The target is the ribosomal silencing factor RsfS from Acanthopleuribacteraceae.

Target sequence: MHTEELLQFVISIAEEFKAVDLKTLHITEKCSFTDYFVIMTGTSTTHIQSIAEEITLRCKKAGHRPTDVEGMSKGEWTLIDFGDVVVHIFSAEKREFYNLEEIWKQIEAPDLDRELAVGQQVAER

Starting nanobody, numbered sequentially along its chain: QVQLQESGGGLVQAGGSLRLSCAASGSVPIPLLVTWYRQAPGKQREWVATMFPGTVLYYASSVEGRFTLSRDNAKNTVYLQMNSLKPEDTAVYYCNLFIGGTDYWGQGTQVTVSS

Co-folded model of the target and the binder:
Amino acid sequence: MHTEELLQFVISIAEEFKAVDLKTLHITEKCSFTDYFVIMTGTSTTHIQSIAEEITLRCKKAGHRPTDVEGMSKGEWTLIDFGDVVVHIFSAEKREFYNLEEIWKQIEAPDLDRELAVGQQVAER
Amino acid sequence: QVQLQESGGGLVQAGGSLRLSCAASGSVPIPLLVTWYRQAPGKQREWVATMFPGTVLYYASSVEGRFTLSRDNAKNTVYLQMNSLKPEDTAVYYCNLFIGGTDYWGQGTQVTVSS
């Protein structure tokens, strides 16, 4: 079984490198290719980069090469795409700003009252 | 402030294609992160596709393989290429940008697929 082993391996590495507020989202119900998001916070640019480098290196050694790695140089939002598992490592600021957790919550169970309370579209239905 | 405008909707025969555009203006964040929804009459709004930064793309299973997201960063525009259209794809299509705790919605563009 590849996906759950990869998921647990990624989580263990992130915890070893002291990633903050790690969350796992199970997204298989809505997406046909990706089973999990793993979302976490790094405390500095260097910390984000270190977590990402270790996840990439150790997963590669274990036979799990990422298909894409993005945002490594800026160290504000680093993405590691393994296919079944997608890892997101944010600064605290960027995690709050993009709020992927809320985006997926709304995809799964739209709150129509919230939609009516924000944005310009409410008046035009 | 960000404003979104959808375009490219219309009437098309089943099996046909349309390309929708979502153009963003104002204080557009980089990277541009857009989600497409659609709403048919009498139904709840449903998720269609999401474009994350770094070209990570997600599609609802009902449109997987038929719809394709792409982006033109110079124009601050995201495209939804819709192929092999079916009557059940008939809906108003909306693009959405959720940032800083605020939803920004376009006005929507009507897509009608005749059988």

All structures and binding outcomes here are computed predictions, and none has been measured.

## Two phenylalanines in CDR2

Do Pro53→Phe and Val56→Phe make the nanobody bind more strongly or more weakly? More weakly, by prediction. Pro53 rests against the target's Trp77 and Val56 against its Leu79, both on strands. The mutant cannot be placed reliably, so its contacts can't tell us which change is responsible.

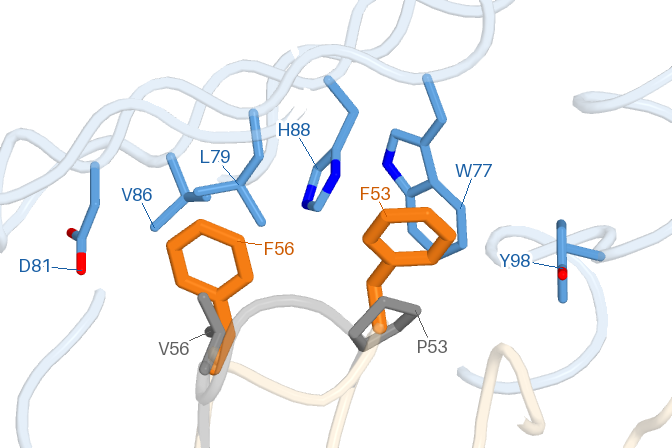
Pro53→Phe and Val56→Phe, overlaid on the earlier pose near the target's Trp77 and Leu79, with old side chains gray, new ones orange and target residues blue. Only one of the repeated predictions is pictured each time, with dashes for its possible hydrogen bonds; the text goes by what most predictions agree on, which may be fewer bonds.

## Positions 29 and 55

What do Pro29→Glu and Thr55→Tyr do to predicted binding? Weaken it. Pro29 in CDR1 lies against the target's Phe97, while Thr55 in CDR2 only grazes its Asp68 and Glu70. A charge may be a poor partner for that aromatic ring, but the mutant's pose is too uncertain to say.

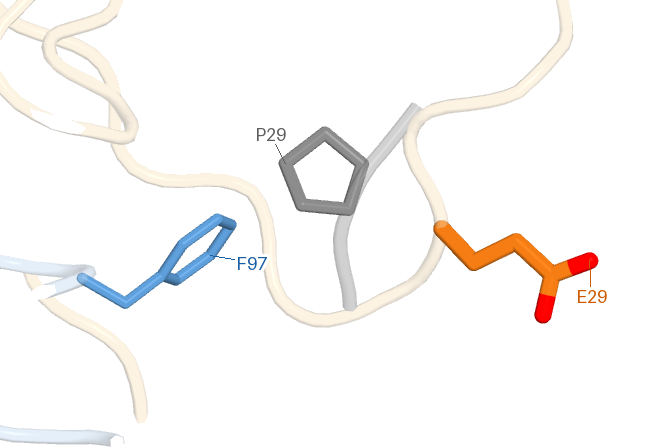
Pro29→Glu, overlaid on the earlier pose beside the target's Phe97.

## Positions 58 and 98

If we only have budget for improvements, do Tyr58→Leu and Phe98→Tyr qualify? They do: predicted binding rises sharply. In CDR2, Leu58 keeps the tyrosine's contacts with the target's Cys31 and Phe37 but lets go of Trp104. In CDR3, the new tyrosine meets the same target residues as the phenylalanine did: Asn99, Glu102 and Ile103.

The gains appear elsewhere. The binder's Pro31 and Thr55 form backbone hydrogen bonds to the target's Tyr98 and Asp68 respectively, and Val56 reaches the target's Asp81. Perhaps the loops seat better, though neither change can claim the credit alone. This mutant becomes the running best.

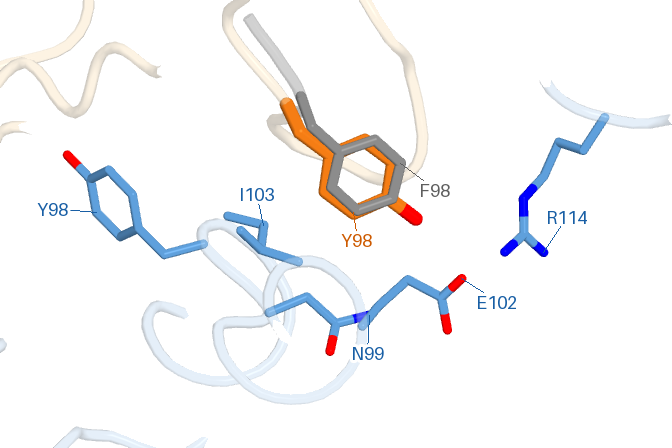
Phe98→Tyr beside the target's Asn99, Glu102 and Ile103.

## Positions 53 and 100

Is binding stronger or weaker with Pro53→Val and Gly100→Trp? Much weaker in the prediction, with no dependable pose. Pro53 contacts the target's Trp77, and Gly100 in CDR3 makes a backbone-to-backbone hydrogen bond with its Phe97. Proline and glycine both shape loops in unusual ways, so either replacement could disturb the fit.

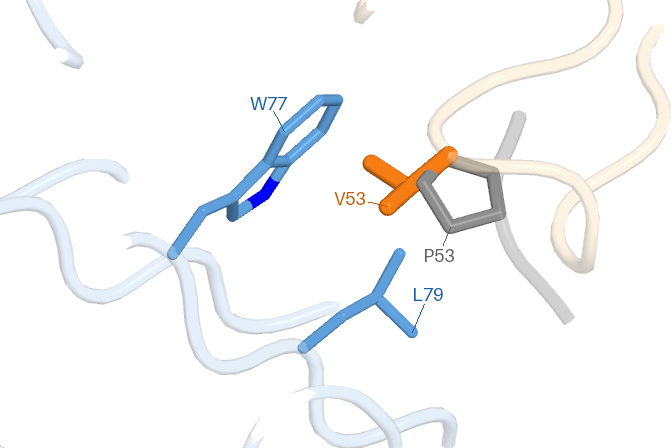
Pro53→Val, overlaid on the earlier pose near the target's Trp77 and Leu79.

## Positions 99 and 103

What verdict describes the predicted effect of Ile99→Arg and Asp103→Tyr in CDR3? Decline, and a steep one. Ile99 nestles against the target's Phe97 and Tyr98, whereas Asp103 has no lasting partner in the running best. Putting a charge on that aromatic patch is a plausible cause, but the mutant yields no trustworthy pose to check.

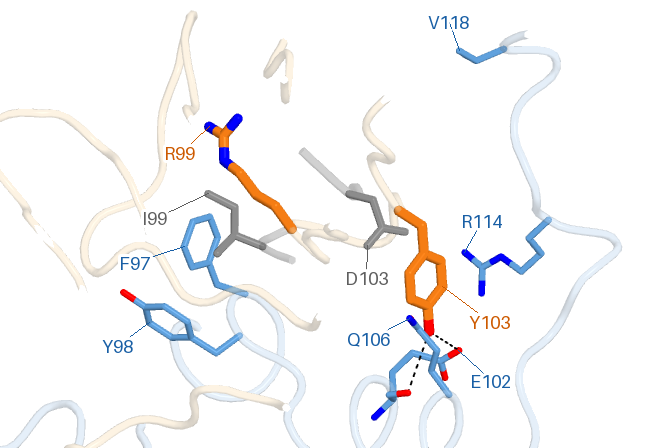
Ile99→Arg and Asp103→Tyr, with the target's Phe97, Tyr98 and Arg114.

## Positions 33 and 52

Would Leu33→His and Phe52→Tyr earn a place on a shortlist of improvements? No, predicted binding falls a long way. In CDR1, position 33 trades the target's Trp77 and Ile103 for its Tyr98. In CDR2, Tyr52 keeps the target's Phe37 and Leu100 and hydrogen-bonds to the backbone of Leu100 and Trp104, but leaves Trp77 and His88.

The pose shifts, and the binder's Pro29 and Pro31 lose their hold on the target's Phe97 and Tyr98. Both changes add polarity to a largely hydrophobic surface, and the new hydrogen bonds apparently don't repay the cost.

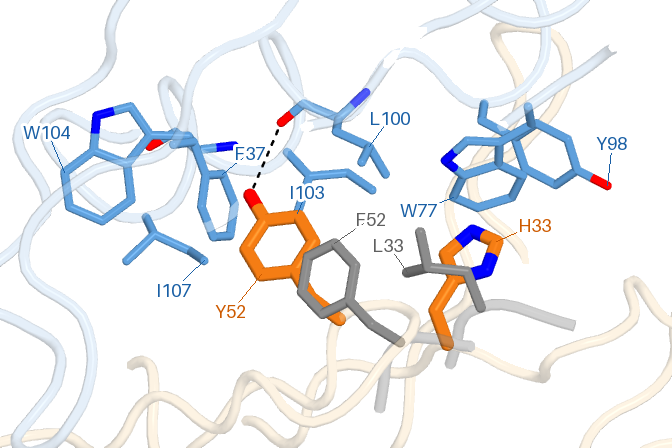
Leu33→His and Phe52→Tyr among the target's Phe37, Trp77, Tyr98 and Leu100.

## Positions 31 and 58

Do Pro31→Met and Leu58→Ile strengthen or weaken binding? They are predicted to weaken it greatly. Pro31 touches the target's Trp77 and Tyr98, with a backbone hydrogen bond to the latter, while Met31 reaches only its Leu79. Ile58 keeps the target's Cys31 but swaps Phe37 for Lys30, Trp104 and Ile107. The whole binder moves, and the contacts it gains seem not to replace those it loses.

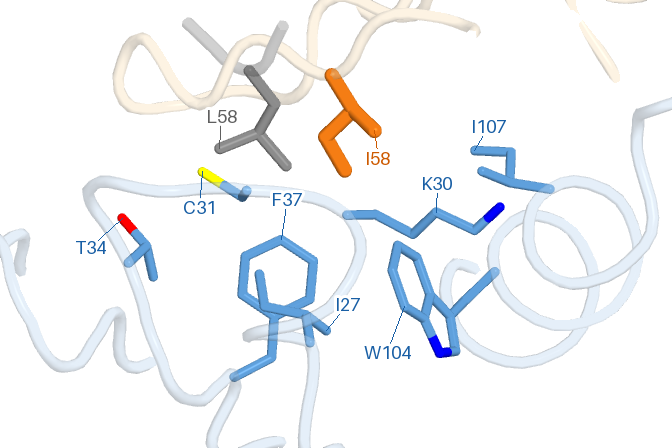
Leu58→Ile among the target's Lys30, Cys31, Phe37, Trp104 and Ile107.

## Positions 52 and 54

What is the forecast for Phe52→Leu and Gly54→Arg? Decline. Gly54 only brushes the target's Asp68 and Glu70, while Arg54 forms a salt bridge with Glu70 and touches Leu79. But of the phenylalanine's target partners, Phe37, Trp77, His88 and Leu100, Leu52 retains only Phe37. The backbone hydrogen bonds from the binder's Pro31 and Thr55 also go. The salt bridge probably cannot offset a poorly filled hydrophobic site.

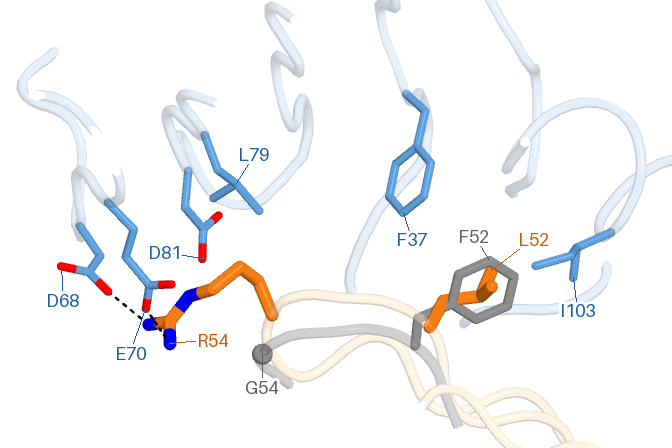
Phe52→Leu and Gly54→Arg near the target's Phe37 and Glu70, with the old binder overlaid on the new pose.

## Position 99

Is Ile99→Phe worth funding as an improvement? No, computed binding drops. The ring keeps the target's Phe97 but loses its Tyr98. Nearby, the binder's Pro31 no longer leans on that tyrosine, and Leu33 leaves the target's Trp77. Being hydrophobic seems insufficient here: isoleucine's compact shape may let its neighbors settle.

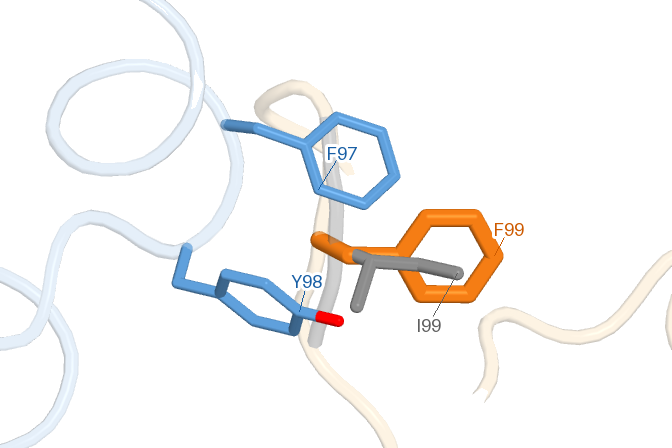
Ile99→Phe beside the target's Phe97 and Tyr98.

## Position 31

Stronger or weaker with Pro31→Met alone? Weaker, the prediction says. Methionine touches the target's Trp77 but gives up Tyr98, hydrogen bond included. The pose shifts, drawing the binder's Phe52 away from the target's Trp77 and His88. Proline's rigid ring likely keeps CDR1 in register. The drop is smaller than with Leu58→Ile included, suggesting that the isoleucine carried its own cost.

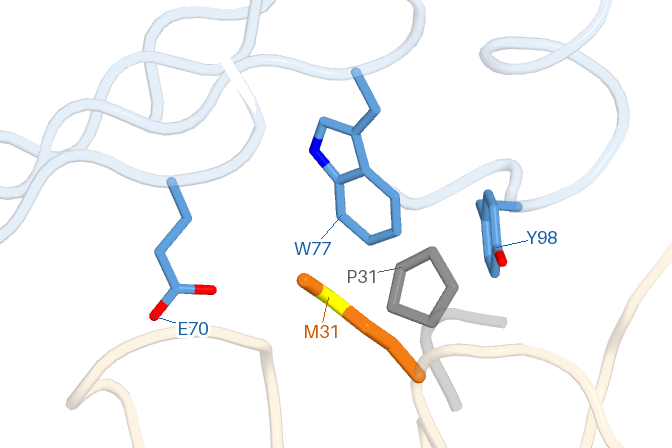
Pro31→Met near the target's Trp77 and Tyr98.

## Position 56

How would you sum up the predicted effect of Val56→Phe alone? Improvement. The ring keeps valine's contacts with the target's Leu79, Asp81 and Val86 and extends to Phe37, while its backbone hydrogen-bonds to Glu70. The binder's Thr55 moves its backbone bond from the target's Asp68 to Glu70 and adds a side-chain bond there, although Pro31 loses some packing.

These strands seem to have room for a larger hydrophobic group. That casts suspicion on Pro53→Phe in the first mutant, though the background differed. Phe56 joins the running best.

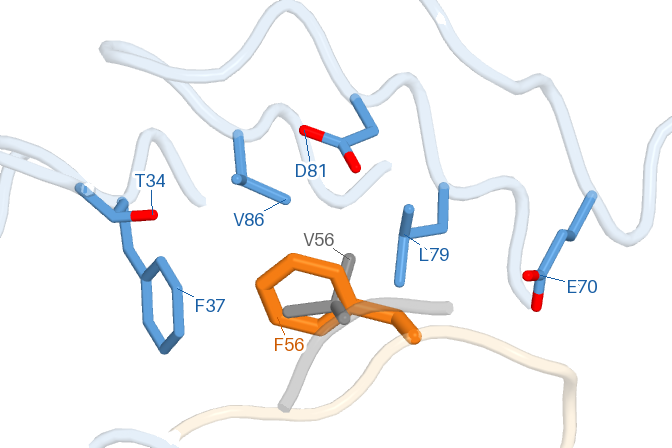
Val56→Phe against the target's Phe37, Leu79, Asp81 and Val86, with Glu70 nearby.

## Position 101

Does Gly101→Asn qualify for a budget reserved for gains? It doesn't, as predicted binding is flat. This CDR3 glycine has no regular partner, and asparagine adds a hydrogen bond to the target's Asn99. Such a bond may do little more than replace one with water.

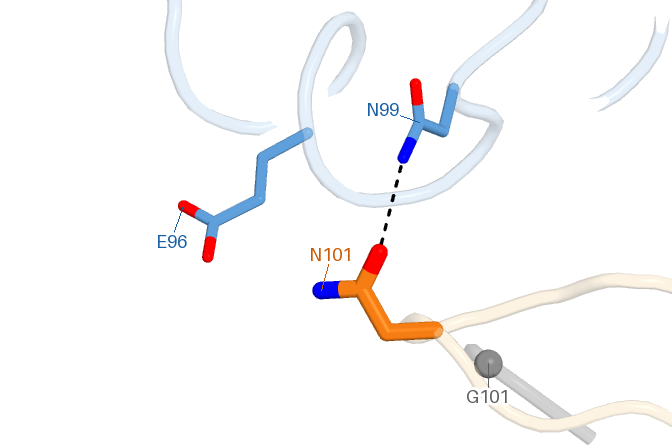
Gly101→Asn near the target's Glu96 and Asn99.

## Position 100

Does Gly100→Trp alone tighten or loosen binding? It loosens it greatly in the model, and no convincing pose emerges. Glycine's backbone bond to the target's Phe97 probably needs a close approach that a bulky side chain prevents. This change could account for the earlier loss alongside Pro53→Val, leaving the valine's own effect unknown.

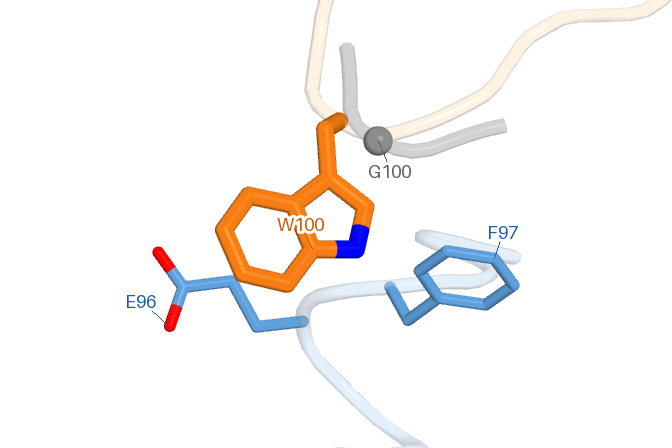
Gly100→Trp near the target's Glu96 and Phe97.

## Positions 102 and 103

What word fits the predicted result of Thr102→Arg and Asp103→Asn in CDR3? Improvement. Thr102 has no consistent contact, whereas Arg102 lies against the target's Arg125. Asp103, which in the running best forms a salt bridge with the target's Arg114, becomes an asparagine that just skims Gln106. Losing a salt bridge and pairing like charges is an unlikely recipe, and the contacts don't explain the gain. Both changes are carried forward.

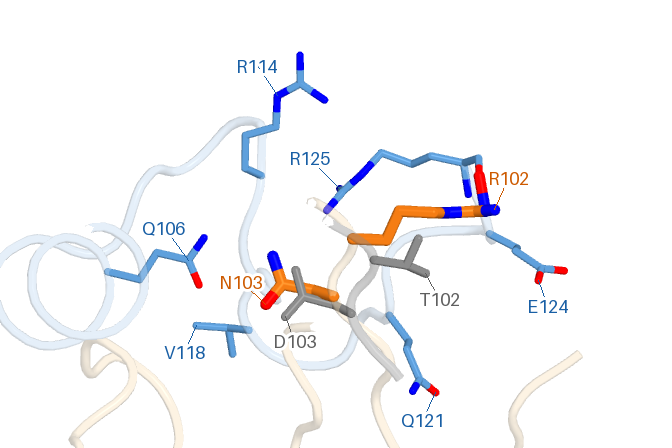
Thr102→Arg and Asp103→Asn near the target's Gln106, Arg114 and Arg125.

## Position 54

If only gains get ordered, do we order Gly54→Leu? No, binding is expected to stay about level. Leucine makes fuller contact with the target's Glu70 than glycine does, but a greasy side chain probably gains little from an acidic neighbor.

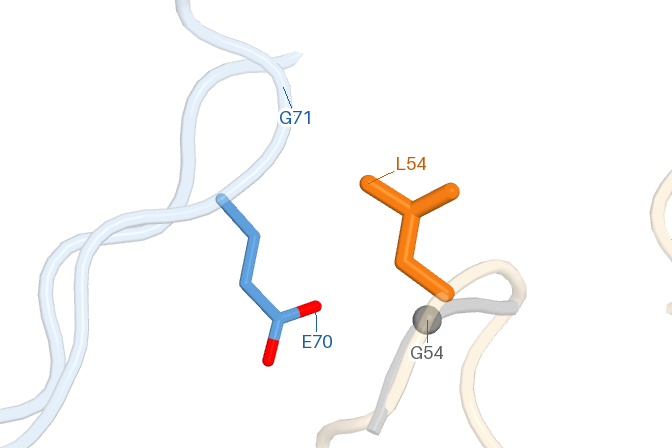
Gly54→Leu beside the target's Glu70 and Gly71.

## Positions 98 and 104

Are Tyr98→Phe and Tyr104→Trp in CDR3 a step toward stronger or weaker binding? Neither, as the prediction is about equal. The binder's Phe98 keeps the target's Asn99, Glu102, Ile103 and Gln106, and neither ring at position 104 engages steadily. The hydroxyl at 98 looks dispensable, hinting that Leu58 mattered more in their joint gain. The running best stands.

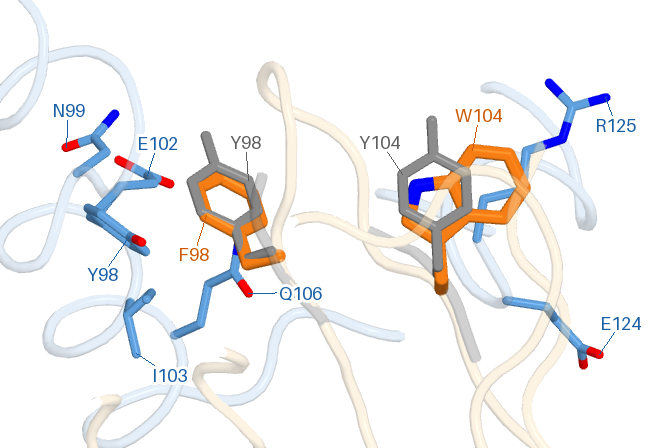
Tyr98→Phe and Tyr104→Trp, with the target's Asn99, Glu102, Ile103 and Gln106.

## What this target wants

The best design overall carries Val56→Phe, Tyr58→Leu, Phe98→Tyr, Thr102→Arg and Asp103→Asn. It is predicted to bind far better than the start, with a confidently modelled interface.

Final sequence: QVQLQESGGGLVQAGGSLRLSCAASGSVPIPLLVTWYRQAPGKQREWVATMFPGTFLLYASSVEGRFTLSRDNAKNTVYLQMNSLKPEDTAVYYCNLYIGGRNYWGQGTQVTVSS

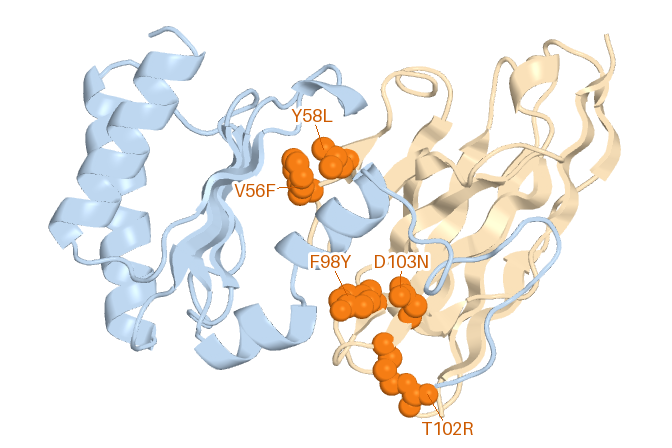
The final complex, with the target pale blue, the binder pale orange and the changed side chains as orange spheres.

The predictions favor a hydrophobic CDR2 against the target's strands: phenylalanines at 52 and 56 and leucine at 58 around the target's Phe37, with Pro53 on its Trp77 and Thr55 hydrogen-bonding to its Asp68 and Glu70. Around the target's helical Phe97 and Tyr98, they favor the binder's compact Pro29, Pro31, Leu33 and Ile99, plus glycine at 100 for the backbone bond.

Binder position 98 appears to take either phenylalanine or tyrosine against the target's Ile103, and framework Trp47 covers the target's Trp104 and Ile107. Arg102 and Asn103 are favored as a pair, while the changes tried at 101 and 104, and leucine at 54, make little predicted difference.

The clearest things to avoid are bulk at 100, phenylalanine at 99 and methionine at 31. On the less direct evidence of paired changes, the predictions also discourage replacing Pro53 or Phe52, putting polar groups at 29, 33 or 99, and trading hydrophobic packing for an extra hydrogen bond or salt bridge.